# Mutations in an antibody Fv against the beta-1-syntrophin PH domain

The binder covered a surface of the human beta-1-syntrophin PH domain where a short helix, bearing aromatic and charged side chains, lay beside hydrophobic strand residues, polar loops and the domain's N-terminus. All structures and outcomes described here were computed, and none was measured.

Target sequence: EIRHLGWLAEKVPGESKKQWKPALVVLTEKDLLIYDSMPRRKEAWFSPVHTYPLLATRLVHSGPGKGSPQAGVDLSFATRTGTRQGIETHLFRAETSRDLSHWTRSIVQGCH

Starting Fv: VH: QVQLVQSGAEVKKPGSSVKVSCKASGGGKTIIYFSWVRQAPGQGLEYLGYINPILDITRYNQKFKGRVTITADKSTSTAYMELSSLRSEDTAVYYCAREEFHLRRRKMSEYWGQGTMVTVSS VL: DVVMTQSPLSLPVTLGQPASISCRSSQSLVDSNGNSFLYWFQQRPGQSPRRLIYKVSNLDSGVPDRFSGSGSGTDFTLKISRVEAEDVGVYYCMQDTHDPETFGQGTKLEIK

Computed backbone of the complex, before any changes:
Amino acid sequence: EIRHLGWLAEKVPGESKKQWKPALVVLTEKDLLIYDSMPRRKEAWFSPVHTYPLLATRLVHSGPGKGSPQAGVDLSFATRTGTRQGIETHLFRAETSRDLSHWTRSIVQGCH
Amino acid sequence: QVQLVQSGAEVKKPGSSVKVSCKASGGGKTIIYFSWVRQAPGQGLEYLGYINPILDITRYNQKFKGRVTITADKSTSTAYMELSSLRSEDTAVYYCAREEFHLRRRKMSEYWGQGTMVTVSS
Amino acid sequence: DVVMTQSPLSLPVTLGQPASISCRSSQSLVDSNGNSFLYWFQQRPGQSPRRLIYKVSNLDSGVPDRFSGSGSGTDFTLKISRVEAEDVGVYYCMQDTHDPETFGQGTKLEIK
Repeated sequence: EIRHLGWLAEKVPGESKKQWKPALVVLTEKDLLIYDSMPRRKEAWFSPVHTYPLLATRLVHSGPGKGSPQAGVDLSFATRTGTRQGIETHLFRAETSRDLSHWTRSIVQGCH
Repeated sequence: QVQLVQSGAEVKKPGSSVKVSCKASGGGKTIIYFSWVRQAPGQGLEYLGYINPILDITRYNQKFKGRVTITADKSTSTAYMELSSLRSEDTAVYYCAREEFHLRRRKMSEYWGQGTMVTVSS
Repeated sequence: DVVMTQSPLSLPVTLGQPASISCRSSQSLVDSNGNSFLYWFQQRPGQSPRRLIYKVSNLDSGVPDRFSGSGSGTDFTLKISRVEAEDVGVYYCMQDTHDPETFGQGTKLEIK
């Protein structure tokens, strides 16, 4: 079951420069799935480039929500996922403060 | 379990348009495609196109581009296919099919409507 | 468009005997990742089509294991190891490697 789906920008790891690339992100009941483009074939929906299990993930940063005087200043949020290689932090940017609020609320609900 | 119910049979004159509906009941919140396929009497199957209503993406068989329009209403789980400038060759049963991609289970489910007979005659 | 040619077009079979249906495409169905998107559908008399096999050889859920698919490139085969009365109908191959999706002309399976 899909809880939320949409386009986000994801920070490119390992670069000191501010490089962001588009990602199609799907939040299911158990996972945050990352696709680097719209699947060209229907079967590609089964092949996300990354899967972040919500059981091992938590929200660690979020810009101010849509009700804040500072809404729109920081549209990013970050997740931290425990993996076998260690802890990974992934940074995302929404297009609007409304989208940011929807994503962060949905992720927090799914991490419980 | 998903059930697809299509609108009833239609008799149309050449040059007119027809709009067939396909309503889904049941089904999960998954990645969804509605596809349309037709079958002329005594003939094989012919693909028309699809819509992914969540991402609002459509694709049409170029043979029908300009005459076919596929839309969906997410709130009612209903897909529509409209074919314009009807000819006698368009007489066929029009089927909708719904594919559900269940990402966690890595499973695809496929469901078909009962078909809608469209007859084009003078 | 990719032309899908089935043979035979009519296939009378004795109950309990094997049946084999051939499908040939006008172009290779192998994509850049090595996958072939070749499907088989069954349409029983008076019913809507039903998918039997996806990606050449994978049985769809609920399809009896007397059905099997094989082939590669441009040549594909659907086999029924022991035909039962419920197998009467028309069988279509369909390709989804190339745009648009195209069907074979169908093979009518009947019991002698």

Binder residues carry the prefix H: (heavy chain) or L: (light chain), target residues carry none, and numbering is sequential along each chain. Each round was compared with the template, the best design up to that point, initially the starting Fv.

## Round 1: H:lysine 29 to arginine, H:arginine 106 to glutamine

These mutations together had essentially no predicted effect on binding. In CDR-H1, H:Arg29 kept the backbone hydrogen bond to Ile2 and added a salt bridge with Glu1. In CDR-H3, H:Gln106, like the arginine, lay against Phe46 and hydrogen-bonded to its backbone, so those contacts apparently needed no charge. The template was retained.

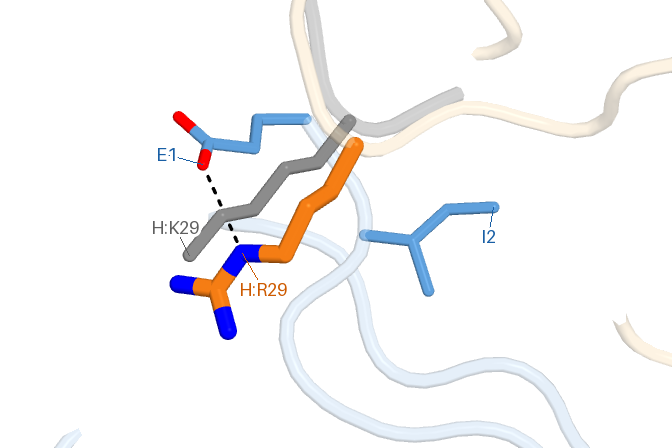
H:lysine 29 to arginine is shown with the old side chain in gray, the new one in orange, and target residues Glu1 and Ile2 in blue. These views use one predicted model apiece and draw its polar contacts as dashes; some don't hold up in repeat predictions, and the text doesn't count them.

## Round 2: H:lysine 29 to arginine, H:phenylalanine 101 to leucine, H:histidine 102 to asparagine, L:phenylalanine 37 to leucine

This variant matched the template in predicted affinity and was not adopted. In CDR-H3, H:Leu101 kept Phe46 and exchanged contact with Lys42 for Trp45, while H:Asn102 stayed peripheral. In CDR-L1, L:Leu37 retained Glu43 but lost Arg41. H:Arg29 preserved the backbone pairing with Ile2. Gains and losses may have cancelled.

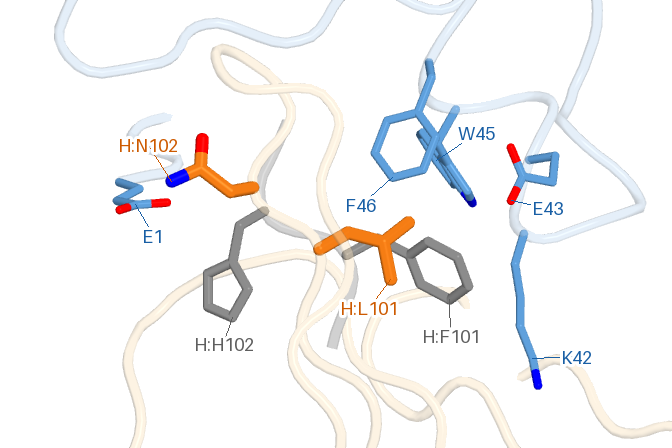
H:phenylalanine 101 to leucine and H:histidine 102 to asparagine are shown with Glu1, Lys42, Trp45 and Phe46.

## Round 3: H:lysine 29 to phenylalanine, H:leucine 55 to valine, H:glutamate 99 to aspartate, H:histidine 102 to tryptophan

When these mutations were introduced, predicted binding weakened. In CDR-H2, H:Leu55 had touched Leu5, Leu24, Met38 and Trp45, and the shorter valine no longer reached Trp45. H:Asp99 in CDR-H3 kept the salt bridge with Lys42, while H:Phe29 and H:Trp102 leaned on Ile2 and Glu1, respectively. Poorer filling of the hydrophobic patch was a plausible cause, although no mutation was isolated.

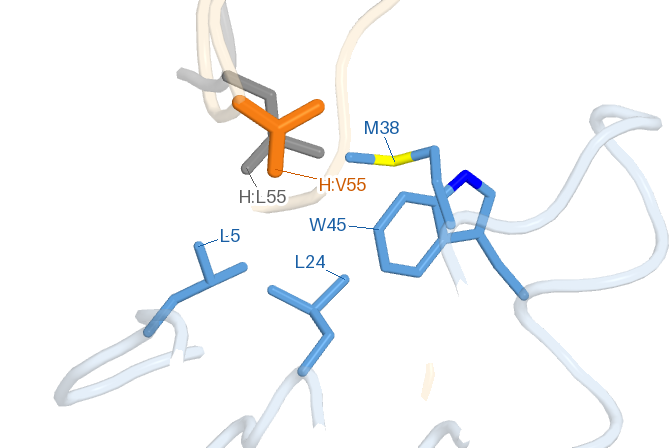
H:leucine 55 to valine is shown with Leu5, Leu24, Met38 and Trp45.

## Round 4: H:isoleucine 31 to methionine, L:phenylalanine 37 to glutamate

For the binder carrying this pair, modelled association was disfavored relative to the template. H:Met31 in CDR-H1 reproduced the isoleucine's contacts with Ile2 and Trp45. L:Glu37 gave up the ring's packing against Arg41 and Glu43 and placed a negative charge near Glu43, making it the likelier liability.

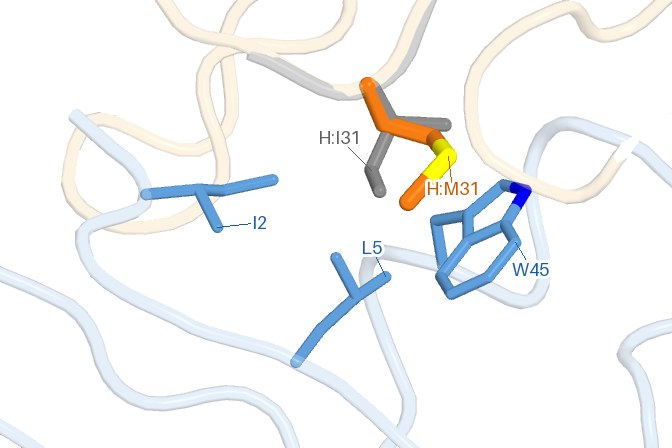
H:isoleucine 31 to methionine is shown with Ile2, Leu5 and Trp45.

## Round 5: H:tyrosine 33 to isoleucine, H:arginine 104 to tryptophan

This combination was predicted to be strongly unfavorable. In the template, H:Tyr33 in CDR-H1 lay against Lys42 and Trp45 and hydrogen-bonded to the latter, while H:Arg104 in CDR-H3 rested on Lys30. The variant could not be placed reliably on the target, so its contacts were unknown. Loss of the tyrosine's ring and hydroxyl, the bulk of tryptophan, or both could have been responsible.

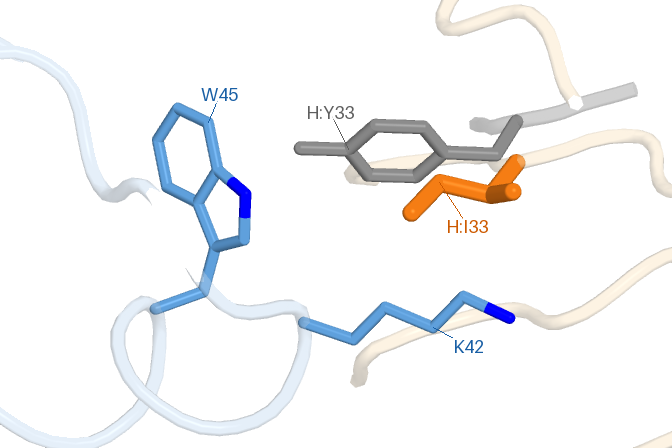
H:tyrosine 33 to isoleucine is shown with Lys42 and Trp45.

## Round 6: H:histidine 102 to tyrosine, H:arginine 106 to tyrosine

This variant showed a slight loss of predicted affinity. H:Tyr102, like the histidine, only grazed the target. H:Tyr106 still touched Phe46 but lacked the arginine's hydrogen bond to its backbone, which may have contributed to the small decline.

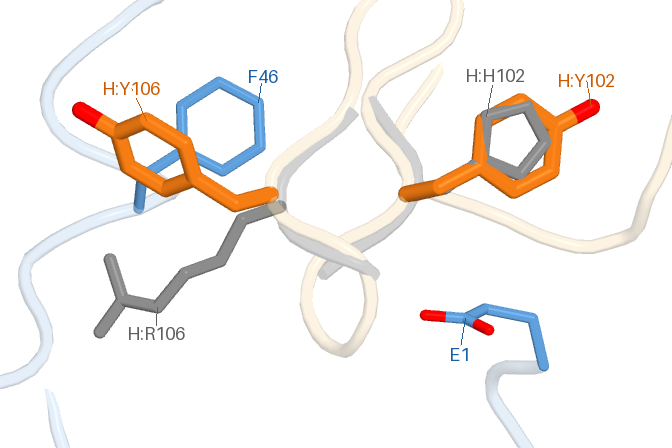
H:arginine 106 to tyrosine and H:histidine 102 to tyrosine are shown with Glu1 and Phe46.

## Round 7: H:arginine 106 to glycine, L:phenylalanine 37 to leucine

Introducing both mutations weakened computed binding. Lacking a side chain, H:Gly106 lost the hydrogen bond and nearly all contact with Phe46. L:Leu37 touched Glu43 but not Arg41, and the backbone hydrogen bond from L:Asp96 in CDR-L3 to Arg41 disappeared. Either site could have accounted for the loss.

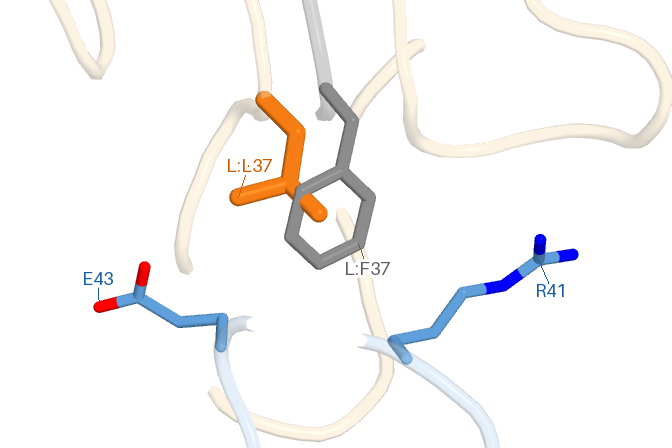
L:phenylalanine 37 to leucine is shown with Arg41 and Glu43.

## Round 8: H:lysine 29 to histidine

With this histidine, predicted association was on par with the template, which was retained. H:His29 kept the lysine's main-chain pairing with Ile2 and added a hydrogen bond to that residue's backbone. A contact made through the main chain would be expected to tolerate varied side chains.

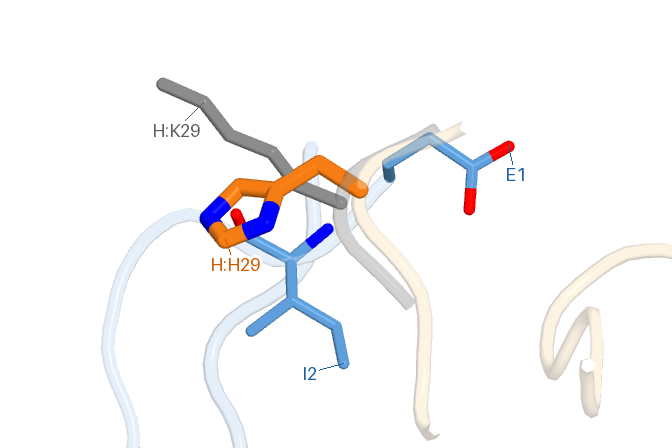
H:lysine 29 to histidine is shown with Glu1 and Ile2.

## Round 9: L:phenylalanine 37 to leucine

On its own, this mutation was unfavorable for predicted binding. Here the leucine touched both Arg41 and Glu43, as the phenylalanine had, but L:Asp96 and L:Thr97 lost their backbone hydrogen bonds to Arg41. In this template, the larger ring may have helped hold Arg41 against CDR-L3.

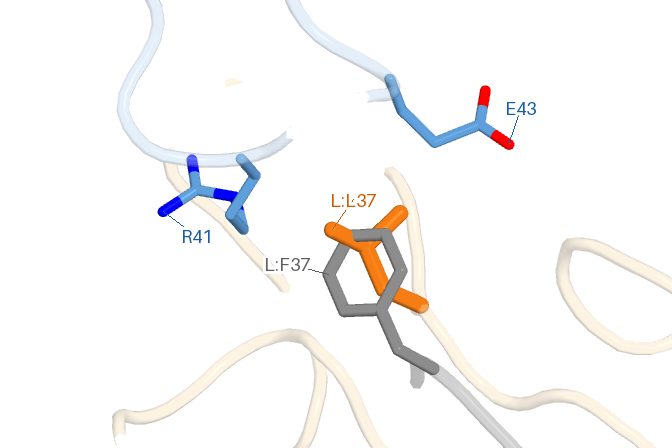
L:phenylalanine 37 to leucine is shown beside Arg41 and Glu43.

## Round 10: H:leucine 103 to isoleucine, L:phenylalanine 37 to asparagine

This variant lost predicted affinity. H:Leu103 in CDR-H3 had spanned Leu33, Trp45 and Phe46, whereas isoleucine, which branches closer to the backbone, reached only Leu33. The small, polar L:Asn37 scarcely met Arg41 or Glu43, and the CDR-L3 backbone bonds to Arg41 were again lost. New salt bridges from H:Arg104 to Glu29 and Asp31 apparently did not make up for the poorer packing.

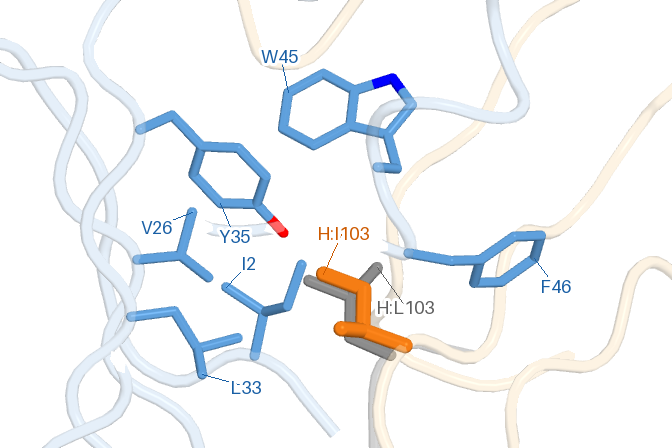
H:leucine 103 to isoleucine is shown with Leu33, Trp45, Phe46 and neighboring residues.

## Round 11: H:phenylalanine 101 to leucine, L:phenylalanine 37 to leucine

When both leucines were introduced, predicted binding improved slightly, and the variant became the template. H:Leu101 added Trp45 to the phenylalanine's contacts with Lys42 and Phe46, while L:Leu37 kept only Glu43. Because the light-chain mutation alone had been unfavorable, the gain pointed to H:Leu101, which perhaps fitted the helix better than a flat ring. The same pair had only reached parity alongside the other mutations of round 2, so the benefit appeared modest and dependent on context.

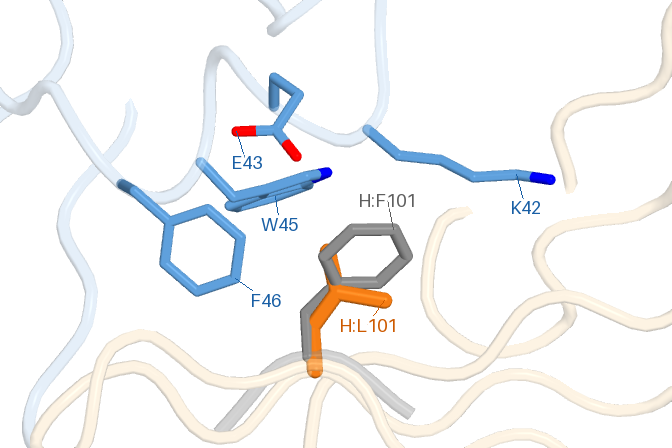
H:phenylalanine 101 to leucine is shown with Lys42, Glu43, Trp45 and Phe46.

## Round 12: H:lysine 29 to tyrosine, H:leucine 103 to isoleucine

For this variant, modelled association was disfavored relative to the new template. H:Tyr29 kept the backbone bond to Ile2 and shifted its packing from Glu1 to Ile2. H:Ile103 lost Phe46, as did the nearby H:Leu101. Together with round 10, this suggested that leucine's shape mattered at H:103, although isoleucine was never tested alone.

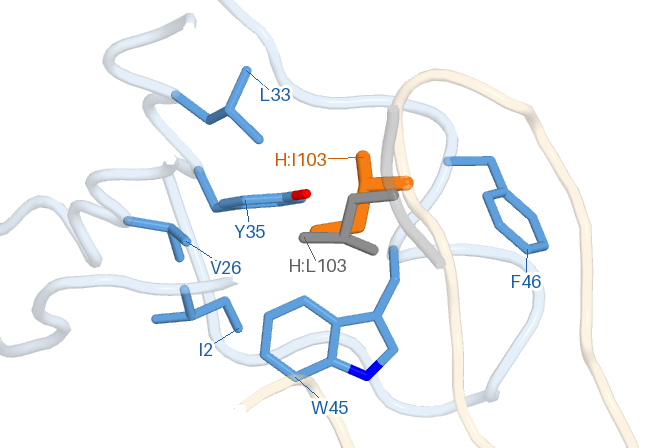
H:leucine 103 to isoleucine is shown with Ile2, Val26, Leu33, Tyr35, Trp45 and Phe46.

## Round 13: H:leucine 55 to phenylalanine

This mutation was predicted to be slightly favorable and was carried forward. In the current template, H:Leu55 touched only Met38 and Trp45, whereas phenylalanine also reached Leu5 and Leu24 on the strands. Fuller coverage of this hydrophobic patch probably explained the gain, consistent with the decline of the valine-containing variant in round 3.

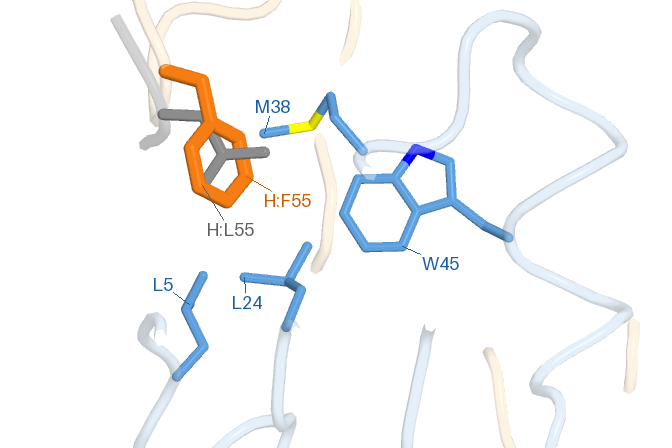
H:leucine 55 to phenylalanine is shown with Leu5, Leu24, Met38 and Trp45.

## Round 14: H:lysine 29 to asparagine, H:isoleucine 57 to threonine, H:arginine 106 to glutamine, L:serine 32 to glutamate

This variant gained slightly in predicted affinity and became the template. H:Asn29 extended the backbone pairing from Ile2 to Glu1, which also gained backbone hydrogen bonds with H:Leu103 and H:Arg104. H:Thr57 in CDR-H2 largely withdrew from Met38, and H:Gln106 preserved the Phe46 contacts. L:Glu32 in CDR-L1, like the serine, made no persistent contact. Better anchoring of the N-terminus may have helped, but no single mutation could be credited.

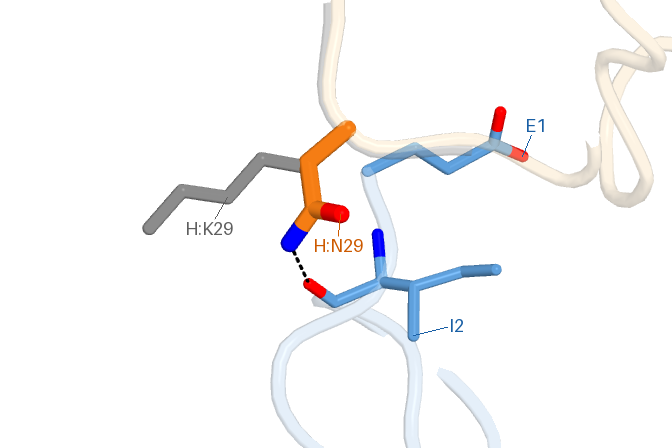
H:lysine 29 to asparagine is shown with Glu1 and Ile2.

## Round 15: H:arginine 104 to glutamate, L:aspartate 96 to glutamate

Introducing these glutamates improved predicted binding, and both were kept. H:Arg104 had held a positive charge beside Lys30. H:Glu104 removed that mismatch and hydrogen-bonded to Thr28 and the backbone of Glu29 and Lys30, though it lay near the acidic Glu1 and Asp31. The longer L:Glu96 traded the aspartate's backbone bond and salt bridge with Arg41 for a salt bridge with Lys42. Either change, or both, could have produced the gain.

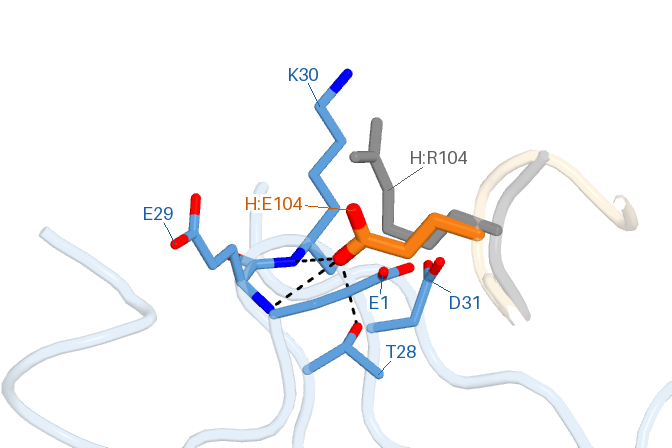
H:arginine 104 to glutamate is shown with Glu1, Thr28, Glu29, Lys30 and Asp31.

## The resulting Fv and the preferences of the target

The round 15 variant was the best overall, with far better predicted binding than the starting Fv. It combined the mutations of rounds 11, 13, 14 and 15.

Final Fv: VH: QVQLVQSGAEVKKPGSSVKVSCKASGGGNTIIYFSWVRQAPGQGLEYLGYINPIFDTTRYNQKFKGRVTITADKSTSTAYMELSSLRSEDTAVYYCAREELHLERQKMSEYWGQGTMVTVSS VL: DVVMTQSPLSLPVTLGQPASISCRSSQSLVDENGNSLLYWFQQRPGQSPRRLIYKVSNLDSGVPDRFSGSGSGTDFTLKISRVEAEDVGVYYCMQETHDPETFGQGTKLEIK

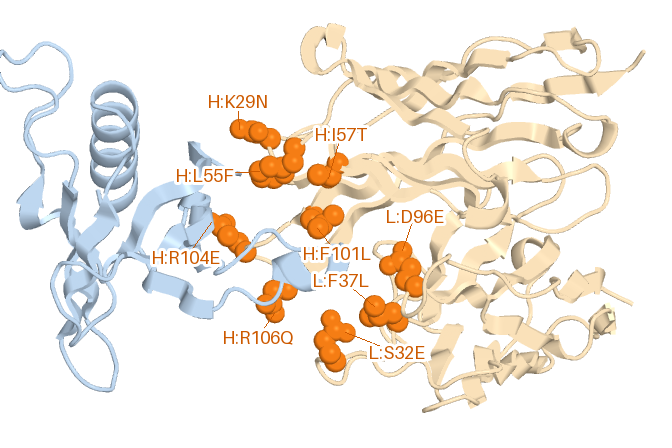
The final complex is shown with the target in pale blue, the binder in pale orange and side chains that differ from the start as orange spheres.

The predictions favored a hydrophobic core around Trp45 and Phe46, with leucines at H:101 and H:103 and phenylalanine at H:55 extending onto the strands. H:Ile31, H:Met108 and the hydrogen-bonding aromatic H:Tyr33 completed it.

Around this core, they favored acidic side chains facing basic ones: H:Glu99 and L:Glu96 at Lys42, H:Glu104 at the Lys30 loop and, in the final model, L:Asp31 and L:Glu32 at Arg41. Arginine or glutamine at H:106 reached the Phe46 backbone, while H:29 bonded through its main chain and accepted several polar side chains.

The predictions disfavored leucine at L:37 unless H:Leu101 accompanied it. On evidence from combined mutations only, they also argued against glutamate or asparagine at L:37, valine at H:55, isoleucine at H:103, glycine or, mildly, tyrosine at H:106, and above all isoleucine at H:33 paired with tryptophan at H:104.